The starting design is a minibinder of 80 residues, modelled against an acetylxylan esterase from Ruficoccus amylovorans. It lays its second strand alongside a strand of the enzyme and rests its second helix against a neighbouring target helix.

Target sequence: MYLSCTQAVRYLKDRPDWDGKTLVVRGTSQGGMQTLVTAALCNDLVTAACAKVPAGCDLNGPVNRNAPGWPRSYYATGGKDPEKVRQTAQYFDVVNFAPDIRCPTLIGMGLADVTCPPAGIFIAANQIEGPVEIVTMPSSGHQATDLDPHSAFTEQESLWLKEIKAGEIPLTVGQ

Starting binder: MSRKYLAIRKLDKDDDEDFLFRLMPWELDIELDNVTFKFKAKNGIYFLEVINEGDEEIDDDLLILLAKIMFGDNVEVEIL

Predicted complex (target, then binder):
Amino acid sequence: MYLSCTQAVRYLKDRPDWDGKTLVVRGTSQGGMQTLVTAALCNDLVTAACAKVPAGCDLNGPVNRNAPGWPRSYYATGGKDPEKVRQTAQYFDVVNFAPDIRCPTLIGMGLADVTCPPAGIFIAANQIEGPVEIVTMPSSGHQATDLDPHSAFTEQESLWLKEIKAGEIPLTVGQ
Amino acid sequence: MSRKYLAIRKLDKDDDEDFLFRLMPWELDIELDNVTFKFKAKNGIYFLEVINEGDEEIDDDLLILLAKIMFGDNVEVEIL
Repeated sequence: MYLSCTQAVRYLKDRPDWDGKTLVVRGTSQGGMQTLVTAALCNDLVTAACAKVPAGCDLNGPVNRNAPGWPRSYYATGGKDPEKVRQTAQYFDVVNFAPDIRCPTLIGMGLADVTCPPAGIFIAANQIEGPVEIVTMPSSGHQATDLDPHSAFTEQESLWLKEIKAGEIPLTVGQ
Repeated sequence: MSRKYLAIRKLDKDDDEDFLFRLMPWELDIELDNVTFKFKAKNGIYFLEVINEGDEEIDDDLLILLAKIMFGDNVEVEIL
């Protein structure tokens, strides 16, 4: 369910015990994709977004001689008409939602990530209208492990969450 | 502070969706003030952890409906 996170956010916003101040969405890989799409479609509600190695960024990358993001619908059409698959992929591509993201957004990428390559993630991040911080992890692949726990991202995410809990807005000067 | 855990199993398998979740990490958190809803997938089963640091208890019916919003109506939900 591609839009389920947006529906969940719109359901949860009506809780009587929510004071309307902060709503943070965070996710990894496919959850990172949902995070960025939700920050775009619920830009009236989402106050910060944190996405690590997000999927769904620049799905038609090979048109521009870039590696495709995940899922790799450009090459793996499932026996369907390739032109229709590529057109449909644009409805899901984070690049097309990113201009509607208004909140501060933290994005992590592994420079050795072959599942969700950094090129597509940079392309999507470049379209974000709100403030963006990018954390590159030069030796990291897609998966966090005991030997590579993606600490650069998780440490920066923790600093963001501390700022938010203190009533501050990440990536703003003089606040 | 309280914690609740739900296990969520889809009863109508979408083979493409199940395959994708088995191959890719999926973590998604929605945090509203003092309540965090953490979603994960493992071995074709979805999990919701609710971390409630607020004063208001969250009704189980709310959590079941949230699971259905996330994963569709055709699910089996078990509160652990």

Binder E27, D29 and E31 make backbone hydrogen bonds to target T28, R26 and V24. Between them, binder L28 and I30 point toward the target helix carrying C5, A8, V9, Y11 and L12, which also meets binder F37, L62, L65, L66, I69 and M70. Off to one side, binder L20, F21 and M24 reach the area around target Q30 and W70. All structures and outcomes here are computed, and none has been confirmed by experiment.

Variant I30->V with L65->F behaves as a compromised binder in the prediction. Binder I30 touches target C5, V9 and L12, while valine, one carbon smaller, reaches only V9. At position 65, phenylalanine lies against target Y11 just as leucine did. An underfilled hydrophobic patch is the likelier explanation, though neither mutation is tested alone. The starting design remains the parent, the best design so far and the one that receives the next mutation.

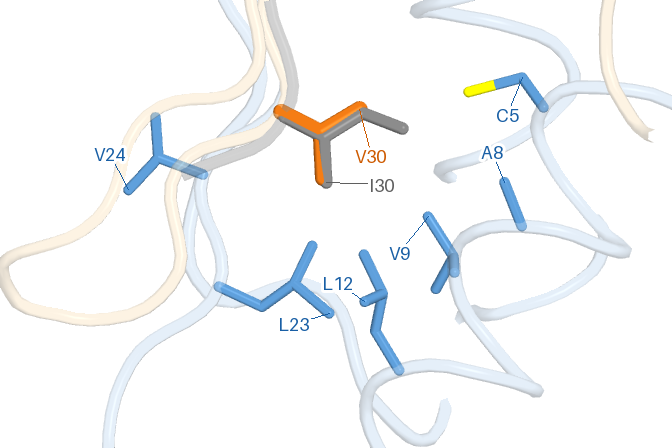
Binder I30->V near target C5, V9 and L12, with the old side chain gray, the new one orange and target residues blue. Throughout, dashed lines are the polar contacts of just the one model drawn; some don't hold up in repeat predictions, and the text doesn't count them.

The E31->D variant's predicted binding falls far below the parent's. Binder E31 pairs its backbone with target V24, and with aspartate there the complex has no reliable placement, so there are no new contacts to compare. Aspartate keeps the charge but is shorter and generally less comfortable in a strand, which may disturb the pairing.

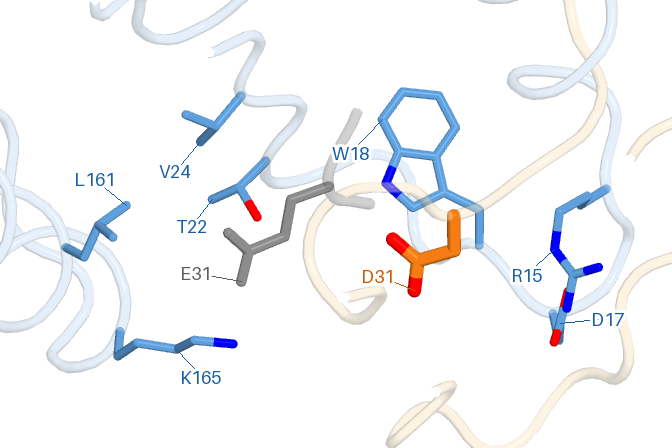
Binder E31->D, overlaid on the parent's pose, with target T22, V24, L161 and K165 among the surrounding residues.

What L66->P is predicted to do to binding is weaken it. From the second helix, binder L66 spans target A8, Y11 and L12, whereas proline keeps only Y11. Proline also lacks the backbone NH that a helix uses for hydrogen bonding, so the cost may come from both lost packing and a strained helix.

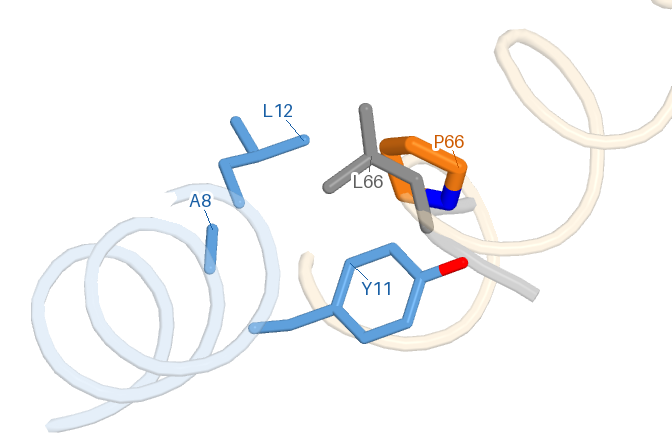
Binder L66->P beside target A8, Y11 and L12.

Predicted binding with D29->V improves. Binder D29 forms a salt bridge with target R26, and valine gives that up while keeping both the backbone pairing and the packing against the arginine. Valine's branched side chain favors strands, so a plausible reading is that a well-formed strand is worth more here than this charge pair. Elsewhere, binder F21 gains a backbone hydrogen bond to target Q30, while binder L20 loses touch with target W70. D29->V is carried forward as the new parent.

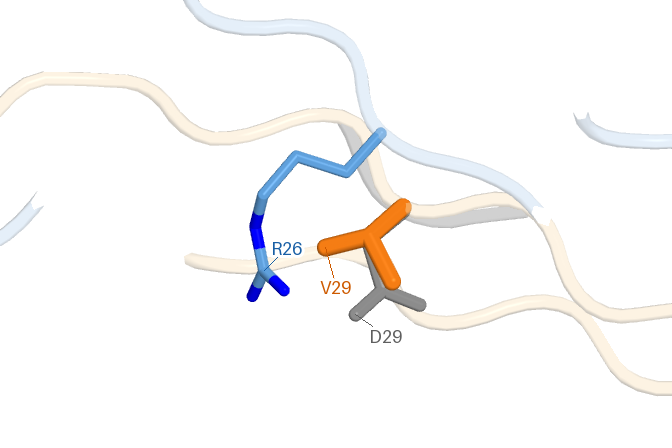
Binder D29->V next to target R26.

Variant L28->I is modelled as a binder about equivalent to the parent. Leucine and isoleucine both fit against target C5, G31 and Q34, so this site seems to accept either shape of a medium-sized aliphatic side chain. With no clear gain, the parent keeps L28.

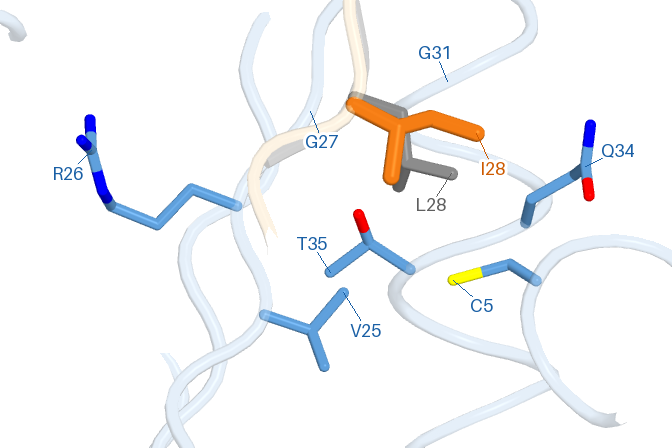
Binder L28->I among target C5, G31, Q34 and T35.

The variant combining L28->Y and E31->V underperforms the parent by a wide margin in predicted binding. Tyrosine keeps target C5 and Q34, leaves G31, and extends to T35 and a hydrogen bond with T38. Valine at 31 preserves the backbone pairing with target V24 but cannot make the salt bridge that E31 forms with target R26 in the current parent. Binder E27 and F21 also lose hydrogen bonds, to target T28 and Q30 respectively. The ring may crowd that end of the strand, or the missing charge may be responsible, and the pair cannot tell us which.

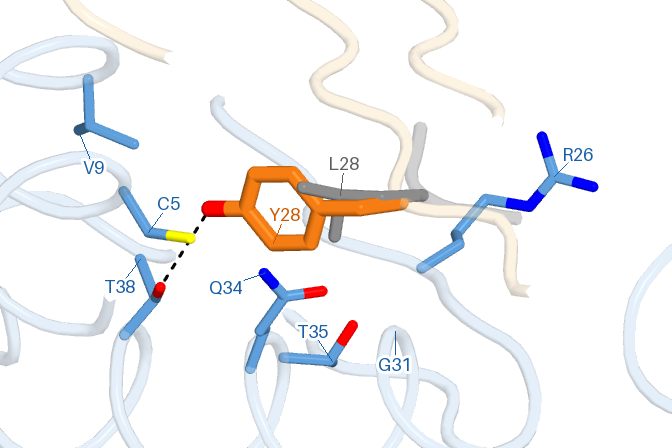
Binder L28->Y with target C5, G31, Q34, T35 and T38.

What W26->M and I30->W together do to computed binding is weaken it sharply. Binder W26 covers target M1 and Q30, and methionine retains only Q30. Tryptophan at 30 keeps target C5, V9 and L12 and adds A8 and V25, yet binder L28 loses target C5 and binder E27 loses a hydrogen bond to target T28. The large ring may be wedging the strand out of position, although the change at 26 could contribute too. Touching more of the target is no guarantee of a better fit.

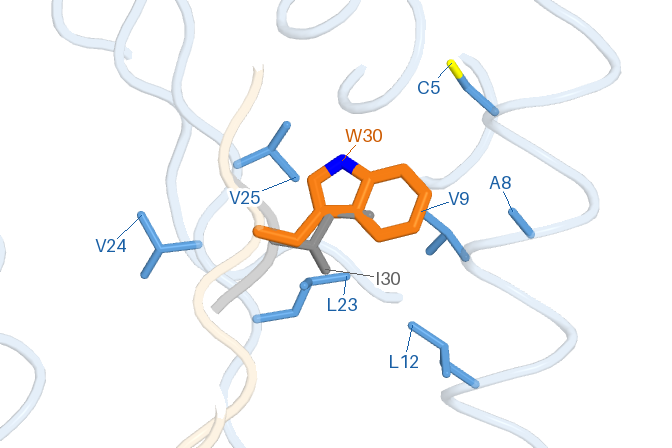
Binder I30->W amid target C5, A8, V9, L12 and V25.

Predicted binding with F37->K worsens drastically. Binder F37, on the third strand, rests against target L12, and the lysine variant yields no trustworthy pose. Putting a charge in place of an aromatic ring probably disrupts this hydrophobic contact, and it could unsettle the binder's own core as well.

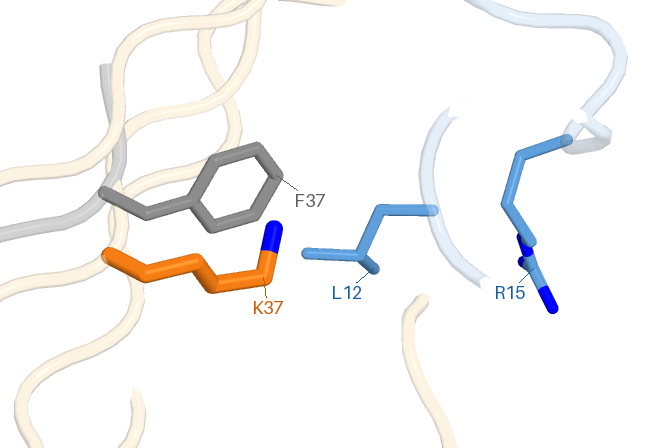
Binder F37->K near target L12 and R15.

Variant V35->I with F37->Q comes out as a severely compromised binder in the prediction. In the parent, binder V35 only grazes target R15 and D17, while F37 covers L12. Once again the complex cannot be placed with confidence. The isoleucine's effect is not isolated, but the result fits the idea that position 37 needs a hydrophobic side chain and tolerates a neutral polar one no better than a charged one.

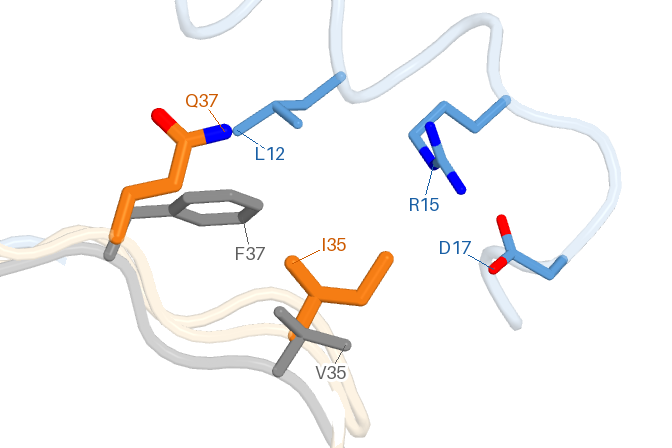
Binder V35->I and F37->Q near target L12, R15 and D17.

The E31->K variant's expected binding underperforms the parent's. Lysine keeps the backbone pairing with target V24 but loses the salt bridge to R26 and brings a positive charge near that arginine. Charge is probably only part of the story, since aspartate at this position fared badly in the starting design despite being acidic. Glutamate may supply the right combination of charge, reach and strand compatibility.

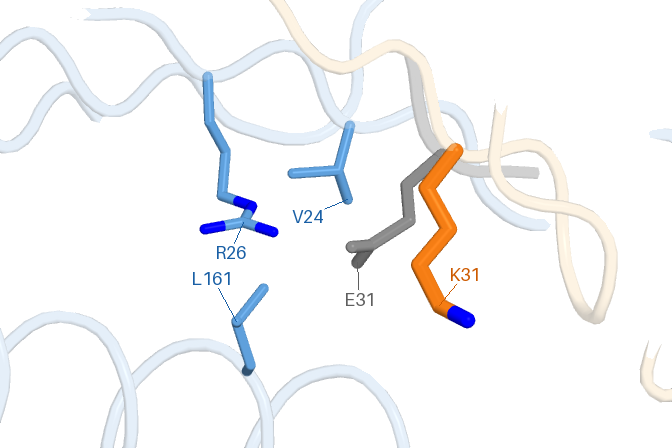
Binder E31->K with target V24, R26 and L161.

What M70->H does to modelled binding is weaken it greatly. Binder M70 lies against target S4 and A8 and makes a backbone hydrogen bond to S4, while histidine keeps only the packing on S4. Further along the helix, binder L65 and L66 lose target Y11, and L66 also loses L12. A rigid, polar ring seems unable to settle where the flexible methionine does, loosening the contact between the helices.

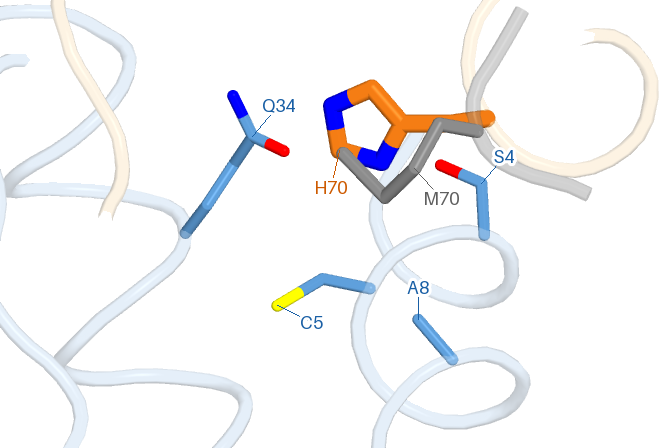
Binder M70->H near target S4, C5 and A8.

Computed binding with L66->Y worsens. Of leucine's partners, target A8, Y11 and L12, tyrosine retains only L12. Binder L62 and L65 also come away from target Y11, and binder M70 from A8, suggesting that the bulkier ring shifts the helix. Taken with the proline result, this points to leucine being a close match for the space.

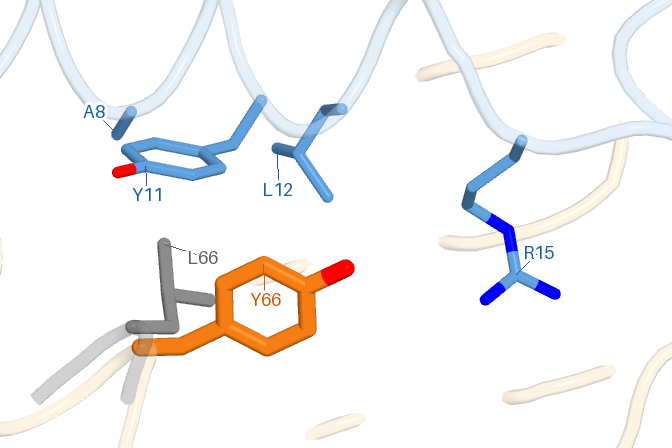
Binder L66->Y beside target A8, Y11, L12 and R15.

Variant F21->Y is predicted to bind about as well as the parent. Tyrosine still sits against target Q30 and W70, but lacks F21's contact with P71 and its backbone hydrogen bond to Q30. Those losses have little apparent cost, so either aromatic ring seems adequate. The parent keeps F21.

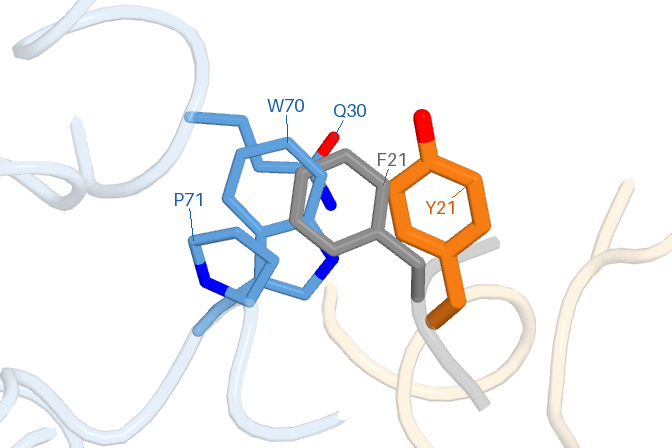
Binder F21->Y with target Q30, W70 and P71.

The variant carrying E27->T and L62->E outperforms the parent in predicted binding. Threonine preserves the backbone hydrogen bonds from position 27 to target T28 and adds one through its side chain, and like valine it is well suited to a strand. At 62, glutamate trades leucine's packing on target Y11 for a backbone hydrogen bond to that residue and a salt bridge with target R15. Both changes make chemical sense, but their shares of the gain cannot be separated. Both go into the new parent.

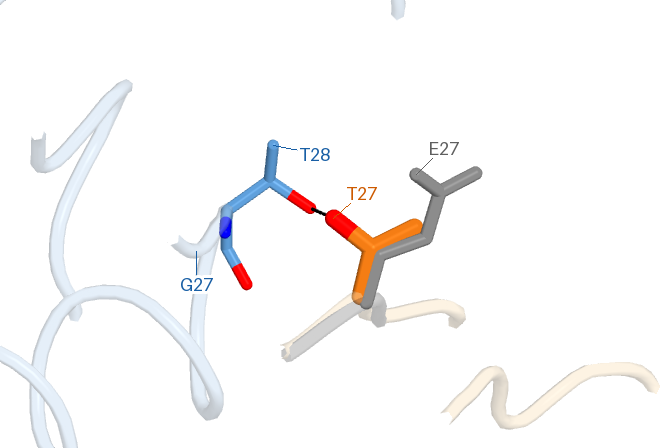
Binder E27->T alongside target G27 and T28.

What E57->P is expected to do to binding is leave it about as is. Either residue at this binder loop position only brushes target R15. Neighbouring binder E56 picks up a backbone hydrogen bond to target R15 and a contact with P16, without a clear benefit, so the proline is not kept.

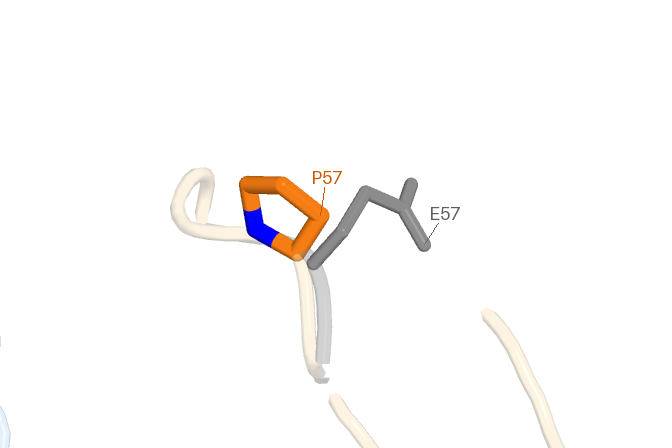
Binder E57->P, with no target residue close enough to be drawn.

The best design overall carries E27->T, D29->V and L62->E. Its predicted binding is far better than that of the starting design, and its interface is modelled with confidence.

Final binder: MSRKYLAIRKLDKDDDEDFLFRLMPWTLVIELDNVTFKFKAKNGIYFLEVINEGDEEIDDDELILLAKIMFGDNVEVEIL

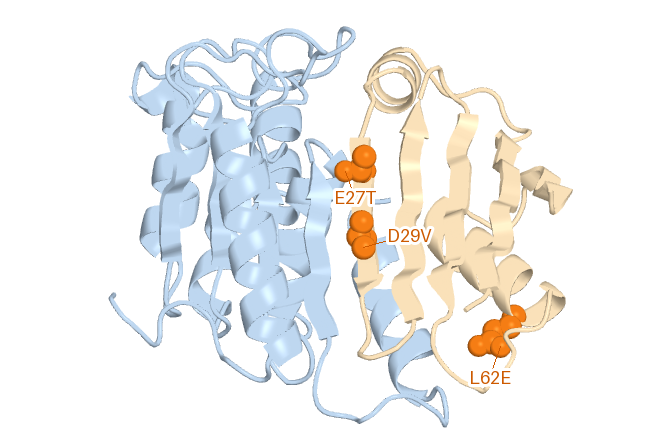
The final complex, with the target pale blue, the binder pale orange and the side chains that differ from the start as orange spheres.

For this target, the predictions favor a binder strand that pairs cleanly with target V24, R26 and T28. That means valine at binder 29, even at the price of a salt bridge, and glutamate at 31, within reach of target R26. Threonine at 27 and glutamate at 62, facing target T28 and R15, are favored as a pair.

The rest of the interface depends on closely fitted hydrophobic side chains: leucine or isoleucine at binder 28, isoleucine at 30, phenylalanine at 37, leucine at 66 and methionine at 70, covering the target helix from S4 to L12. Binder 21 can be phenylalanine or tyrosine against target Q30 and W70, and 57 accepts glutamate or proline. The predictions argue against polar residues at 37, histidine at 70, proline or tyrosine at 66, and aspartate or lysine at 31. Large rings at 28 or 30 and a smaller side chain at 30 also look unfavorable, though those appear only alongside other mutations.